The target is an MPN domain-containing protein from Bacteroidota, possibly just one domain of it. The site lies across two helices and their neighboring loops, where a hydrophobic patch is ringed by charged and polar side chains.

Target sequence: MMPVFADLNHEEFWILILNTANRVIGKQIISKGGLAGTVADPKIIFKTALEHNAAFIILAHNHPSGNLKPSTQDLQLTKKLVEGGKMLDLQVLDHLILTDKGYYSFGDQGLI

The starting design, a helical minibinder of 82 residues: QLDEDAARALLALFGGDDAEILVEIIEVLTPEELRIFIRRLERSPRVRKVFRRYRRRIGSEDSLDAVEDFLEAMVKKRRRRQ

Predicted starting complex, target first:
């Protein structure tokens, strides 16, 4: 996992950048913040992926509350990134929500 | 080859919030990032599927140029200048 990520008392949203060989070639923070900073901007995510010429990305953020269930905003963001990514030949492989108690995977739930 | 205006028009055909987001990022891309963006649009299977539908309607094998001309004709006659 991302150990620093799971222990945070605030939300952070990150992407992992992968090349066509499925190798992680980078990770980028997309947003930091307290209660108001949970919103990741899909424009920033797409621009960041283009900057690194990503073939695939994995989305990851933490819930300091320990709640593994995605919010409505998490669901809407993920849908936008998956559908927009199809137009840009950019595959969102998964979206992970991390807590100190475990993780939730959109891929495991068939949402991706 | 798509230019910026043709890319915007093409994305407008898809509609919805996801396409609108892609139109919005065009304005913040560097020229190098815009070239990558356009290349990815052109090679995307989902975008090529739309091109195939429009190619059947307009009958052109140069589908990107034909789609660009078609879109410009539809959007307030912004199409090419001879």
């Amino acid at each position: 996992m991302m150990p620093v990520f799971a222990d945070l008392n605030h939300e952070e949203f990150w992407i992992l950048i992968l090349n066509t060989a499925n190798r992680v070639i980078g990770k980028q923070i997309i947003s930091k913040g307290g209660l108001a900073g949970t919103v990741a901007d899909p424009k920033i995510i797409f621009k960041t992926a283009l900057e690194h010429n990503a073939a695939f990305i994995i989305l990851a953020h933490n819930h300091p509350s320990g709640n593994l269930k995605p919010s409505t905003q998490d669901l809407q963001l993920t849908k936008k990134l998956v559908e927009g990514g199809k137009m840009l030949d950019l595959q969102v492989l998964d979206h992970l929500i991390l807590t100190d108690k475990g993780y939730y995977s959109f891929g495991d739930q068939g949402l991706i | 080859q798509l230019d910026e205006d043709a890319a915007r028009a093409l994305l407008a055909l898809f509609g919805g919030d996801d396409a609108e987001i892609l139109v919005e990022i065009i304005e913040v891309l560097t020229p190098e990032e815009l070239r990558i963006f356009i290349r990815r649009l052109e090679r995307s299977p989902r975008v090529r599927k739309v091109f195939r539908r429009y190619r059947r309607r307009i009958g052109s094998e140069d589908s990107l140029d034909a789609v660009e001309d078609f879109l410009e004709a539809m959007v307030k006659k912004r199409r090419r200048r001879q």

On the target, Phe46, Leu50, Gly84, Met87 and Leu88 form the patch, while Lys43, Lys47, Glu51, Asn53, Lys80, Glu83 and Asp89 line its rim. All structures and binding changes here are computed predictions, not experimental observations. Each step edits the parent, meaning the best design so far, and is compared with it.

## Step 1: Asp18Leu

Asp18, on the binder's second helix, lies against the target's Met87 and Glu83, close to the latter's negative charge. Asp18Leu brings a predicted gain and is carried forward.

Leucine keeps both neighbors and adds Gly84, while binder Ile36 picks up target Asn53. The edit probably relieves charge repulsion and covers the surface that glycine leaves open.

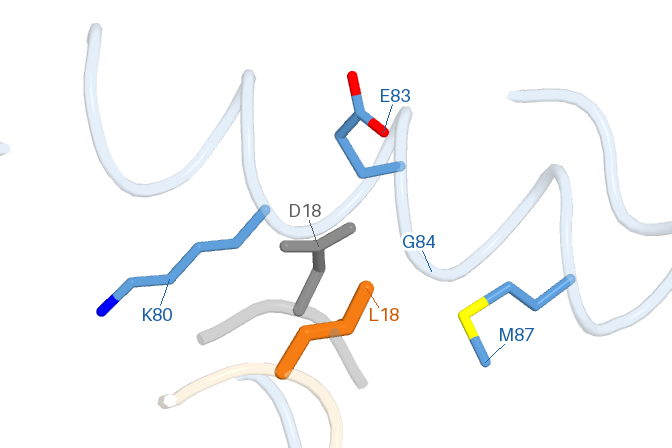
Asp18Leu, with the old side chain in gray, the new one in orange, and target Lys80, Glu83, Gly84 and Met87 in blue. Each close-up shows one of several predicted models, with close polar atoms joined by dashes; a bond that most other predictions lack is treated as absent in the text.

## Step 2: Leu22Phe/Glu33Thr

Binder Leu22 touches target Phe46 and Met87. Binder Glu33 forms a salt bridge with Lys47 but also sits against the like-charged Glu51. Leu22Phe/Glu33Thr is expected to help and becomes the parent.

The ring extends to Gly84 and Leu88, and threonine meets Leu50 and Glu51. Fuller packing, less repulsion or both may outweigh losing the salt bridge and the hydrogen bond from binder Val28's backbone to Lys47.

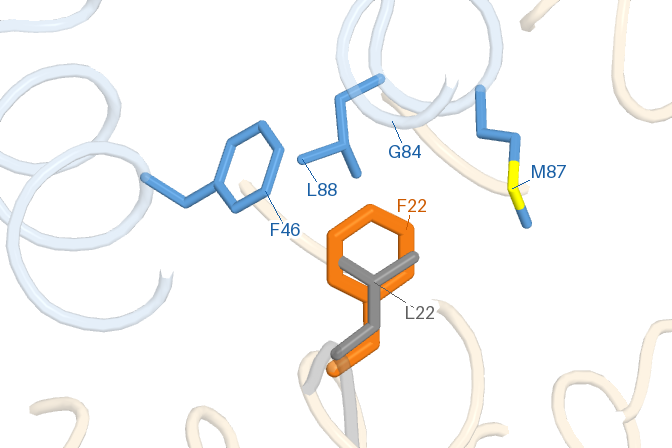
Leu22Phe beside target Phe46, Gly84, Met87 and Leu88.

## Step 3: Phe14Trp/Leu18Gln

Phe14, on the binder's first helix, rests on target Met87, and Leu18 covers Glu83, Gly84 and Met87. Phe14Trp/Leu18Gln is inferior by the score and is dropped.

Tryptophan still reaches Met87, but glutamine retains only Glu83, and binder Ile21 loses Lys80. A polar amide at 18 may cover the patch poorly, though the tryptophan could share the blame.

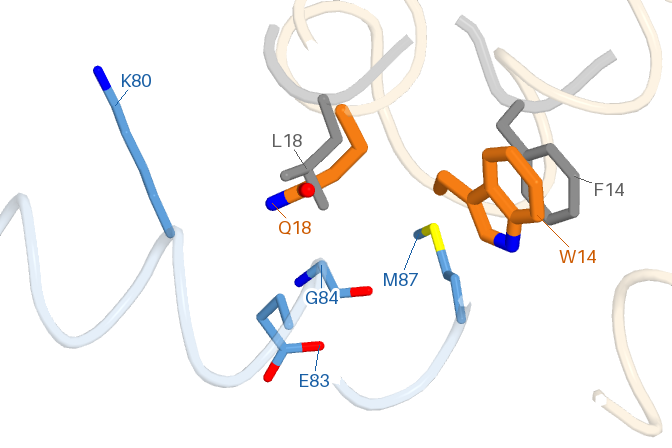
Phe14Trp/Leu18Gln with target Lys80, Glu83, Gly84 and Met87.

## Step 4: Phe37Ile

From the binder's third helix, Phe37 spans target Leu50 and Leu88. Phe37Ile produces a large predicted loss, so phenylalanine stays.

Isoleucine reaches only Leu50. The binder's Leu18 and Phe22 also lose Gly84, and its Ile21 loses Lys80, suggesting that the ring helps seat the neighboring helix too.

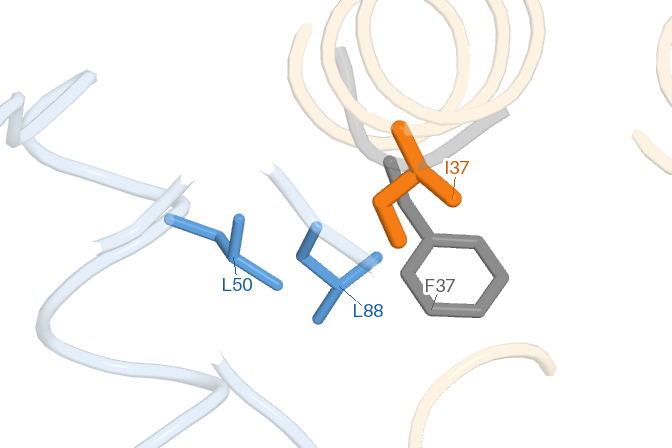
Phe37Ile next to target Leu50 and Leu88.

## Step 5: Ile25Gln/Val47Leu

Binder Ile25 leans on target Lys43, and Val47, on the fourth helix, touches Met87. Ile25Gln/Val47Leu is expected to hurt badly and is discarded.

The variant cannot be placed reliably, so its contacts are unknown. Glutamine may be too polar for a spot along the lysine's hydrocarbon stem, but the two edits are not separated.

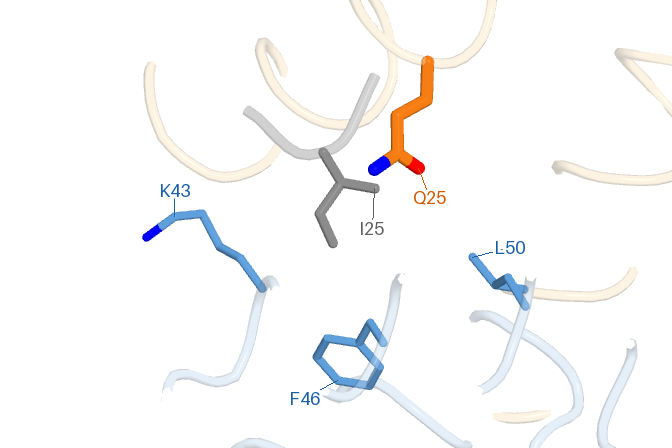
Ile25Gln, overlaid on the parent's pose, near target Lys43, Phe46 and Leu50.

## Step 6: Leu18Tyr/Ile25Trp

Aromatic rings replace binder Leu18, which touches Glu83, Gly84 and Met87, and Ile25, which touches Lys43. By the score, Leu18Tyr/Ile25Trp is far inferior, and the parent stands.

No trustworthy arrangement of the complex emerges. Crowding by tryptophan and burial of the tyrosine hydroxyl are both plausible causes.

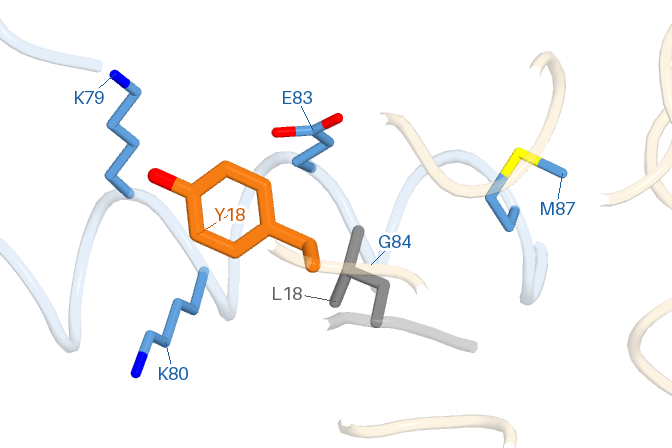
Leu18Tyr among target Lys79, Lys80, Glu83, Gly84 and Met87.

## Step 7: Phe14Met/Arg40Met

Binder Arg40 hydrogen-bonds to the target backbone at Asn53, Ala54 and Asp89, bonds to the Asn53 side chain, and lies on Leu88. Binder Phe14 touches Met87. Phe14Met/Arg40Met gives a steep predicted loss and is not kept.

The binder's position becomes uncertain. Methionine cannot donate arginine's hydrogen bonds, which makes position 40 the likelier cause.

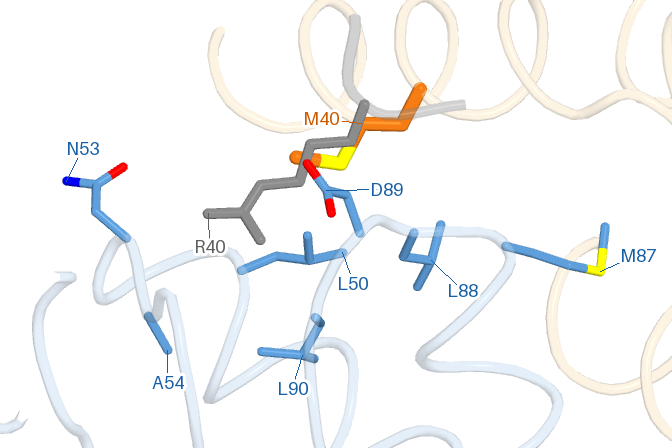
Arg40Met with target residues including Asn53, Ala54, Leu88 and Asp89.

## Step 8: Glu24Asp/Arg40His

Binder Glu24 makes a salt bridge with target Lys43, while Arg40 links the loops carrying Asn53 and Asp89. Glu24Asp/Arg40His is expected to hurt greatly, and both originals remain.

Aspartate touches Lys43 without the bridge. Histidine contacts Leu50 and Leu88 and bonds to the backbone of Leu88 and Asp89, but misses Asn53 and Ala54. Both replacements seem too short to do the whole job.

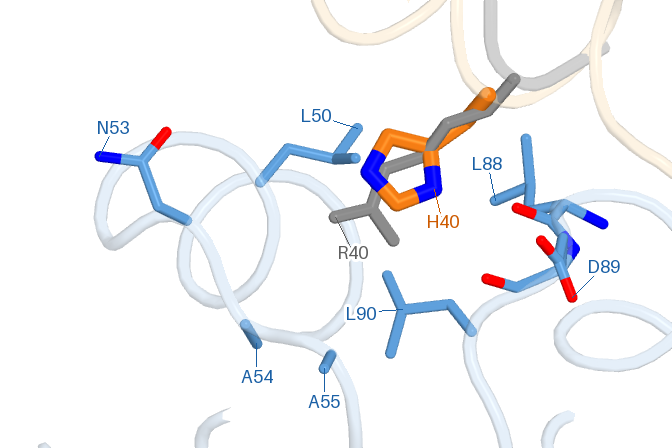
Arg40His facing target Leu50, Asn53, Ala54, Leu88 and Asp89.

## Step 9: Ser44Gly/Arg46Leu

Ser44, in a binder loop, touches target Met87 and hydrogen-bonds to the backbone of Lys86 and Met87. Binder Arg46 rests on the same residues. Ser44Gly/Arg46Leu is superior by the score and takes over as parent.

Glycine only grazes Met87 and leucine has no lasting contact, but binder Pro45 now settles against Met87. Perhaps a more flexible turn permits a fit worth more than the lost hydrogen bonds, although neither edit is tested alone.

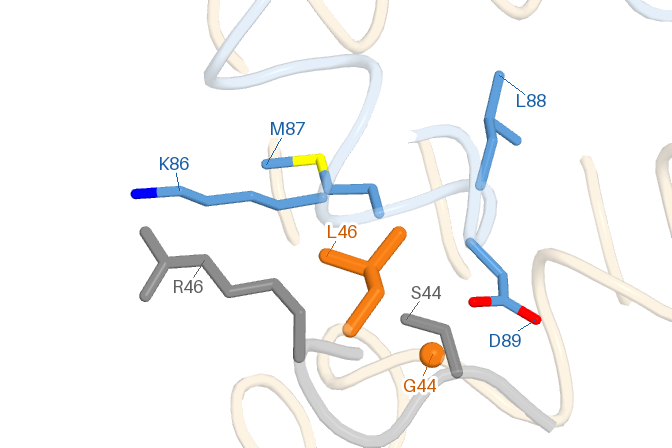
Ser44Gly/Arg46Leu near target Lys86, Met87, Leu88 and Asp89.

## Step 10: Val47Ala

In this parent, binder Val47 has no persistent contact with the target. Trimming it with Val47Ala leads to a predicted loss, so valine is retained.

Alanine makes no lasting contact either. Binder Leu41 gains target Leu88, and Ile21 loses Lys80. These shifts do not clearly explain the result, and valine may instead support the binder's own fold.

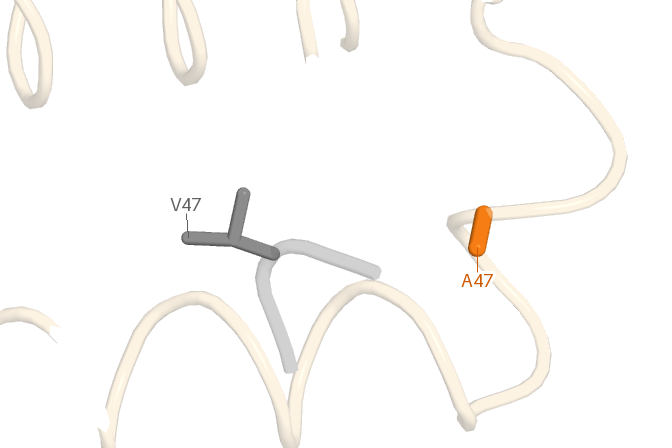
Val47Ala, with the parent overlaid on the new pose and no target residue near enough to draw.

## Step 11: Ile21Leu

Binder Ile21 nestles among target Pro42, Lys43, Phe46 and Lys80. Ile21Leu leaves predicted binding essentially unchanged, and the parent keeps isoleucine.

Leucine holds the same neighbors. Elsewhere, new packing by binder Val28, Arg40 and Leu41 may offset the loss of Glu24's salt bridge and of Phe22's contact with target Phe46.

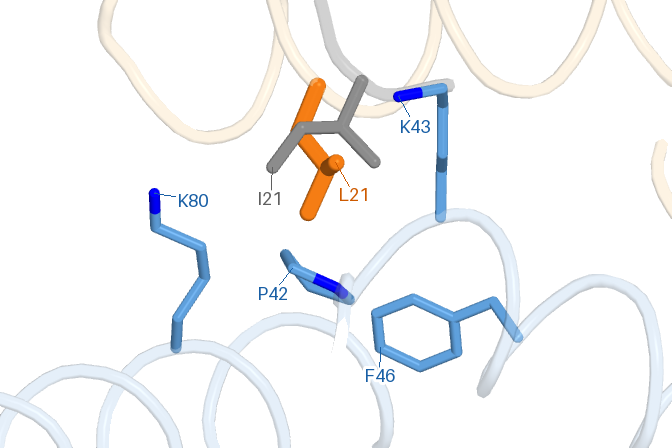
Ile21Leu amid target Pro42, Lys43, Phe46 and Lys80.

## Step 12: Ile21Leu/Phe22Asn

The same swap beside target Pro42 and Lys80 now accompanies an edit to binder Phe22, which covers Phe46, Gly84, Met87 and Leu88. Ile21Leu/Phe22Asn suffers a large predicted loss and is set aside.

There is no dependable pose to inspect. Since Ile21Leu alone is neutral, the likely cause is a small, polar asparagine over the middle of the hydrophobic patch.

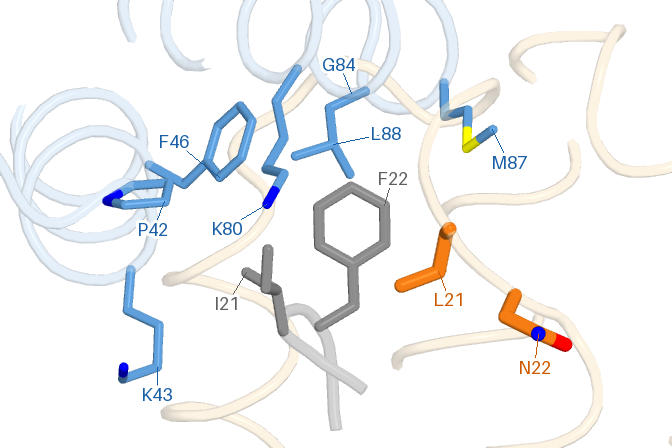
Ile21Leu/Phe22Asn, superimposed on the parent's pose, with target residues including Phe46, Gly84, Met87 and Leu88.

## Step 13: Glu24Arg/Ile25Val

Binder Glu24 pairs with the charge of target Lys43, and Ile25 now touches both Lys43 and Phe46. Glu24Arg/Ile25Val is far inferior by the score and goes no further.

The prediction leaves the docking unresolved. Arginine would turn attraction to Lys43 into repulsion, and the smaller valine may add to the cost.

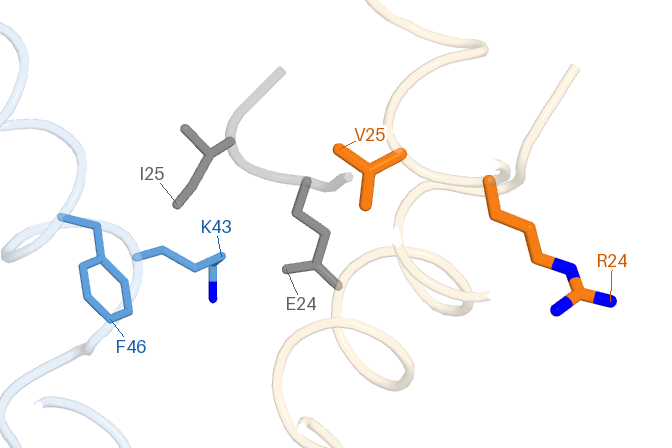
Glu24Arg/Ile25Val, placed on the parent's pose, beside target Lys43 and Phe46.

## Step 14: Gly44Phe

The binder's Gly44 just brushes target Met87. Gly44Phe is expected to hurt substantially, so glycine stays.

The ring lies on Met87 and binder Arg43 gains a hydrogen bond to the Lys86 backbone, but Pro45 loses its place on Met87. Bulk here probably distorts the turn at a cost the added contacts cannot repay.

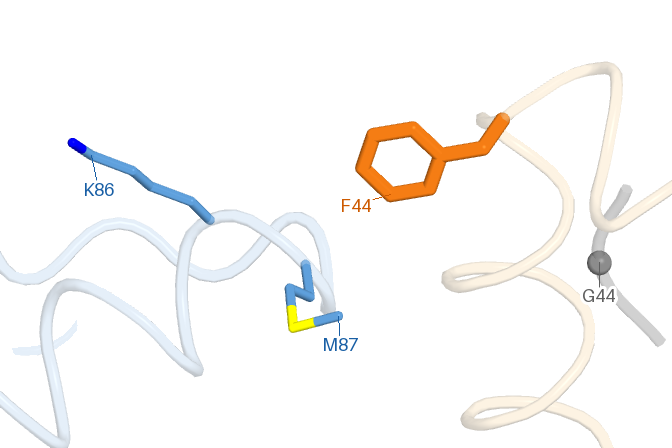
Gly44Phe by target Lys86 and Met87, with the parent superimposed on the new pose.

## Step 15: Ala19Ile/Ile25Val

Binder Ala19 has no regular partner on the target, whereas Ile25 meets Lys43 and Phe46. The result of Ala19Ile/Ile25Val is a predicted loss, and neither edit is kept.

Ile19 finds no partner either, and valine keeps the old neighbors. However, Glu24's salt bridge breaks, Leu18 leaves target Glu83, and Ile21 leaves Lys43. Either edit might nudge the second helix out of place.

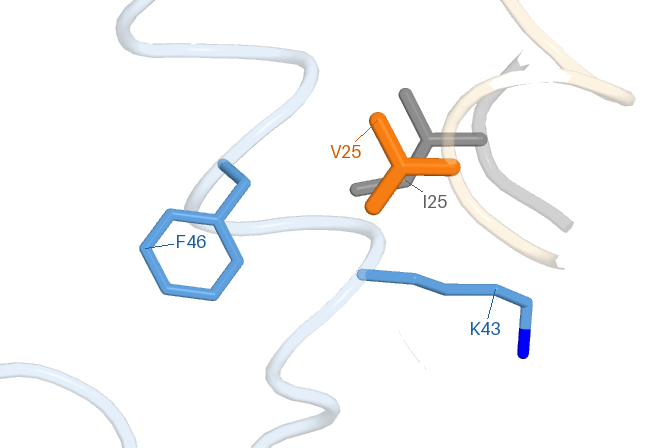
Ile25Val against target Lys43 and Phe46.

## Step 16: Phe14Tyr/Leu18Phe

Binder Phe14 contacts target Met87, while Leu18 reaches Lys80, Glu83, Gly84 and Met87. Phe14Tyr/Leu18Phe comes out about level by the score, leaving the parent in place.

Phe18 preserves leucine's contacts, but Tyr14 loses Met87, and Ile21 loses Pro42 and Phe46. Position 18 appears to have room for a nonpolar ring, at least in this pairing.

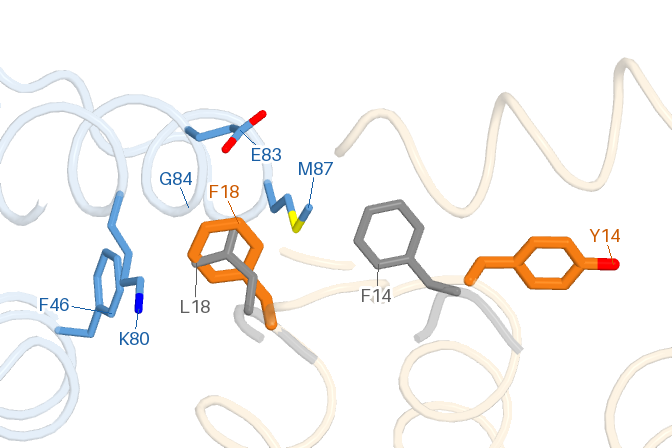
Phe14Tyr/Leu18Phe alongside target Phe46, Lys80, Glu83, Gly84 and Met87.

## Step 17: Ile21Val/Arg43Leu

Binder Ile21 contacts target Pro42, Lys43, Phe46 and Lys80, while binder Arg43 only skims Asp89. A large predicted loss follows from Ile21Val/Arg43Leu, and the pair is dropped.

The modelled complex is too uncertain to read. Valine may underfill its spot, or arginine's positive charge may matter near Asp89 even with little direct contact.

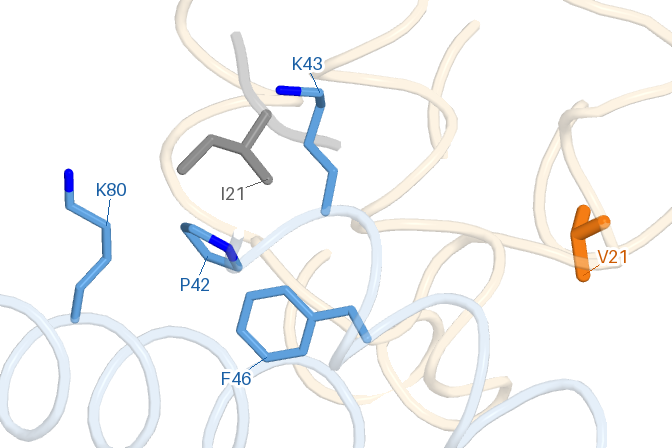
Ile21Val, mapped onto the parent's pose, among target Pro42, Lys43, Phe46 and Lys80.

## Step 18: Leu41Lys

Leu41, on the binder's third helix, makes only glancing contact with target Met87 and Leu88. Leu41Lys is expected to hurt severely and is rejected.

No convincing placement is found. Lysine would probably bury an unpaired charge between the binder's core and the target's hydrophobic patch, so light contact need not mean freedom to change.

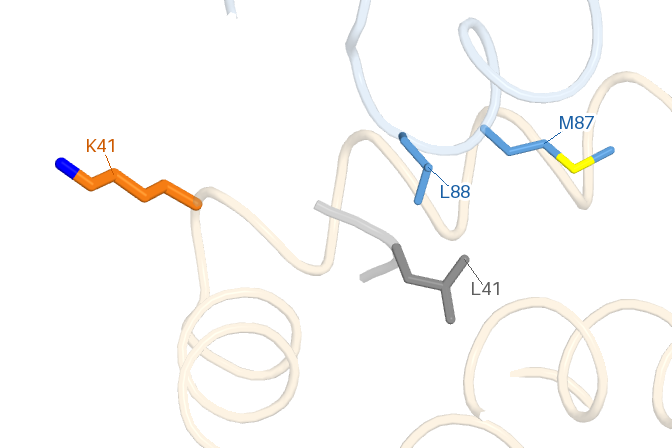
Leu41Lys, overlaid on the parent's pose, near target Met87 and Leu88.

## Step 19: Phe22Tyr/Ile36Thr

Binder Phe22 sits over target Phe46, Gly84, Met87 and Leu88, and Ile36 touches Asn53. Phe22Tyr/Ile36Thr, which introduces a hydroxyl at each position, is far inferior by the score and is not adopted.

Its contacts cannot be assigned with confidence. Tyrosine's hydroxyl may be stranded in nonpolar surroundings, though reduced packing at 36 could also contribute.

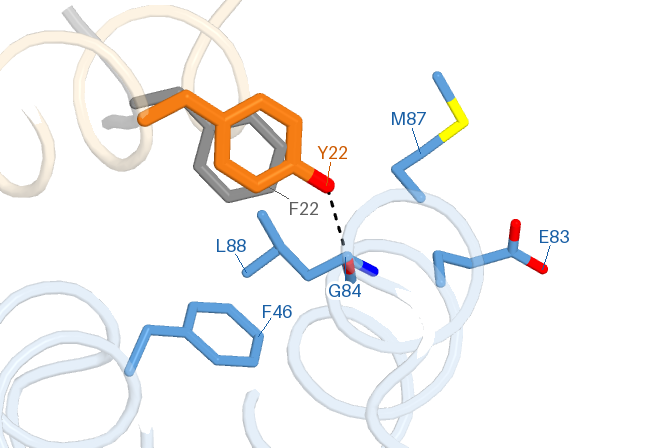
Phe22Tyr with target Phe46, Glu83, Gly84, Met87 and Leu88.

## What the predictions favor

The best design is the one from step 9, carrying Asp18Leu/Leu22Phe/Glu33Thr/Ser44Gly/Arg46Leu. It shows a large predicted gain over the start, and its interface is modelled with confidence.

Final sequence: QLDEDAARALLALFGGDLAEIFVEIIEVLTPETLRIFIRRLERGPLVRKVFRRYRRRIGSEDSLDAVEDFLEAMVKKRRRRQ

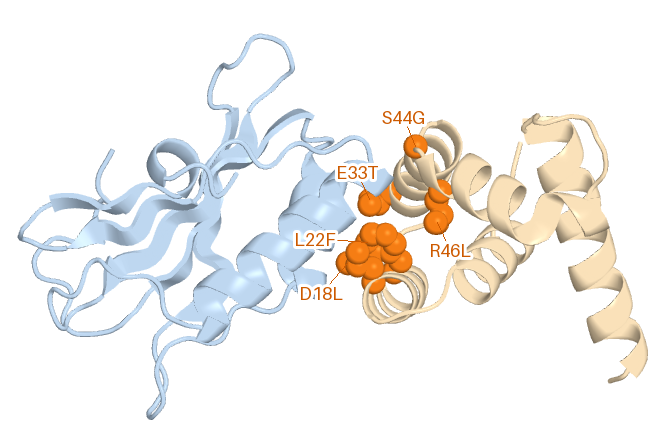
The final complex, with the target in pale blue, the binder in pale orange and side chains that differ from the start as orange spheres.

The predictions favor a binder that covers the target's Phe46, Leu50, Gly84, Met87 and Leu88 with nonpolar side chains. That means phenylalanine at binder positions 22 and 37, leucine or possibly phenylalanine at 18, isoleucine or leucine at 21, and isoleucine at 25. The binder's Phe14 and Pro45 complete the cover around Met87.

At the rim, reach and charge appear to matter. Arginine at 40 ties together the target's Asn53 and Asp89 loops, and glutamate at 24 reaches Lys43. Uncharged residues at 18 and 33 avoid facing Glu83 and Glu51 with a like charge. Behind the interface, the predictions prefer a small residue at 44, leucine at 41 and valine at 47.

Single edits argue against losing the ring at 37, putting lysine at 41, adding bulk at 44 and trimming 47. Paired edits, with less certainty about the cause, warn against polar groups at 18, 22 or 25, resizing 25, shortening the side chain or reversing the charge at 24, and replacing the arginine at 40.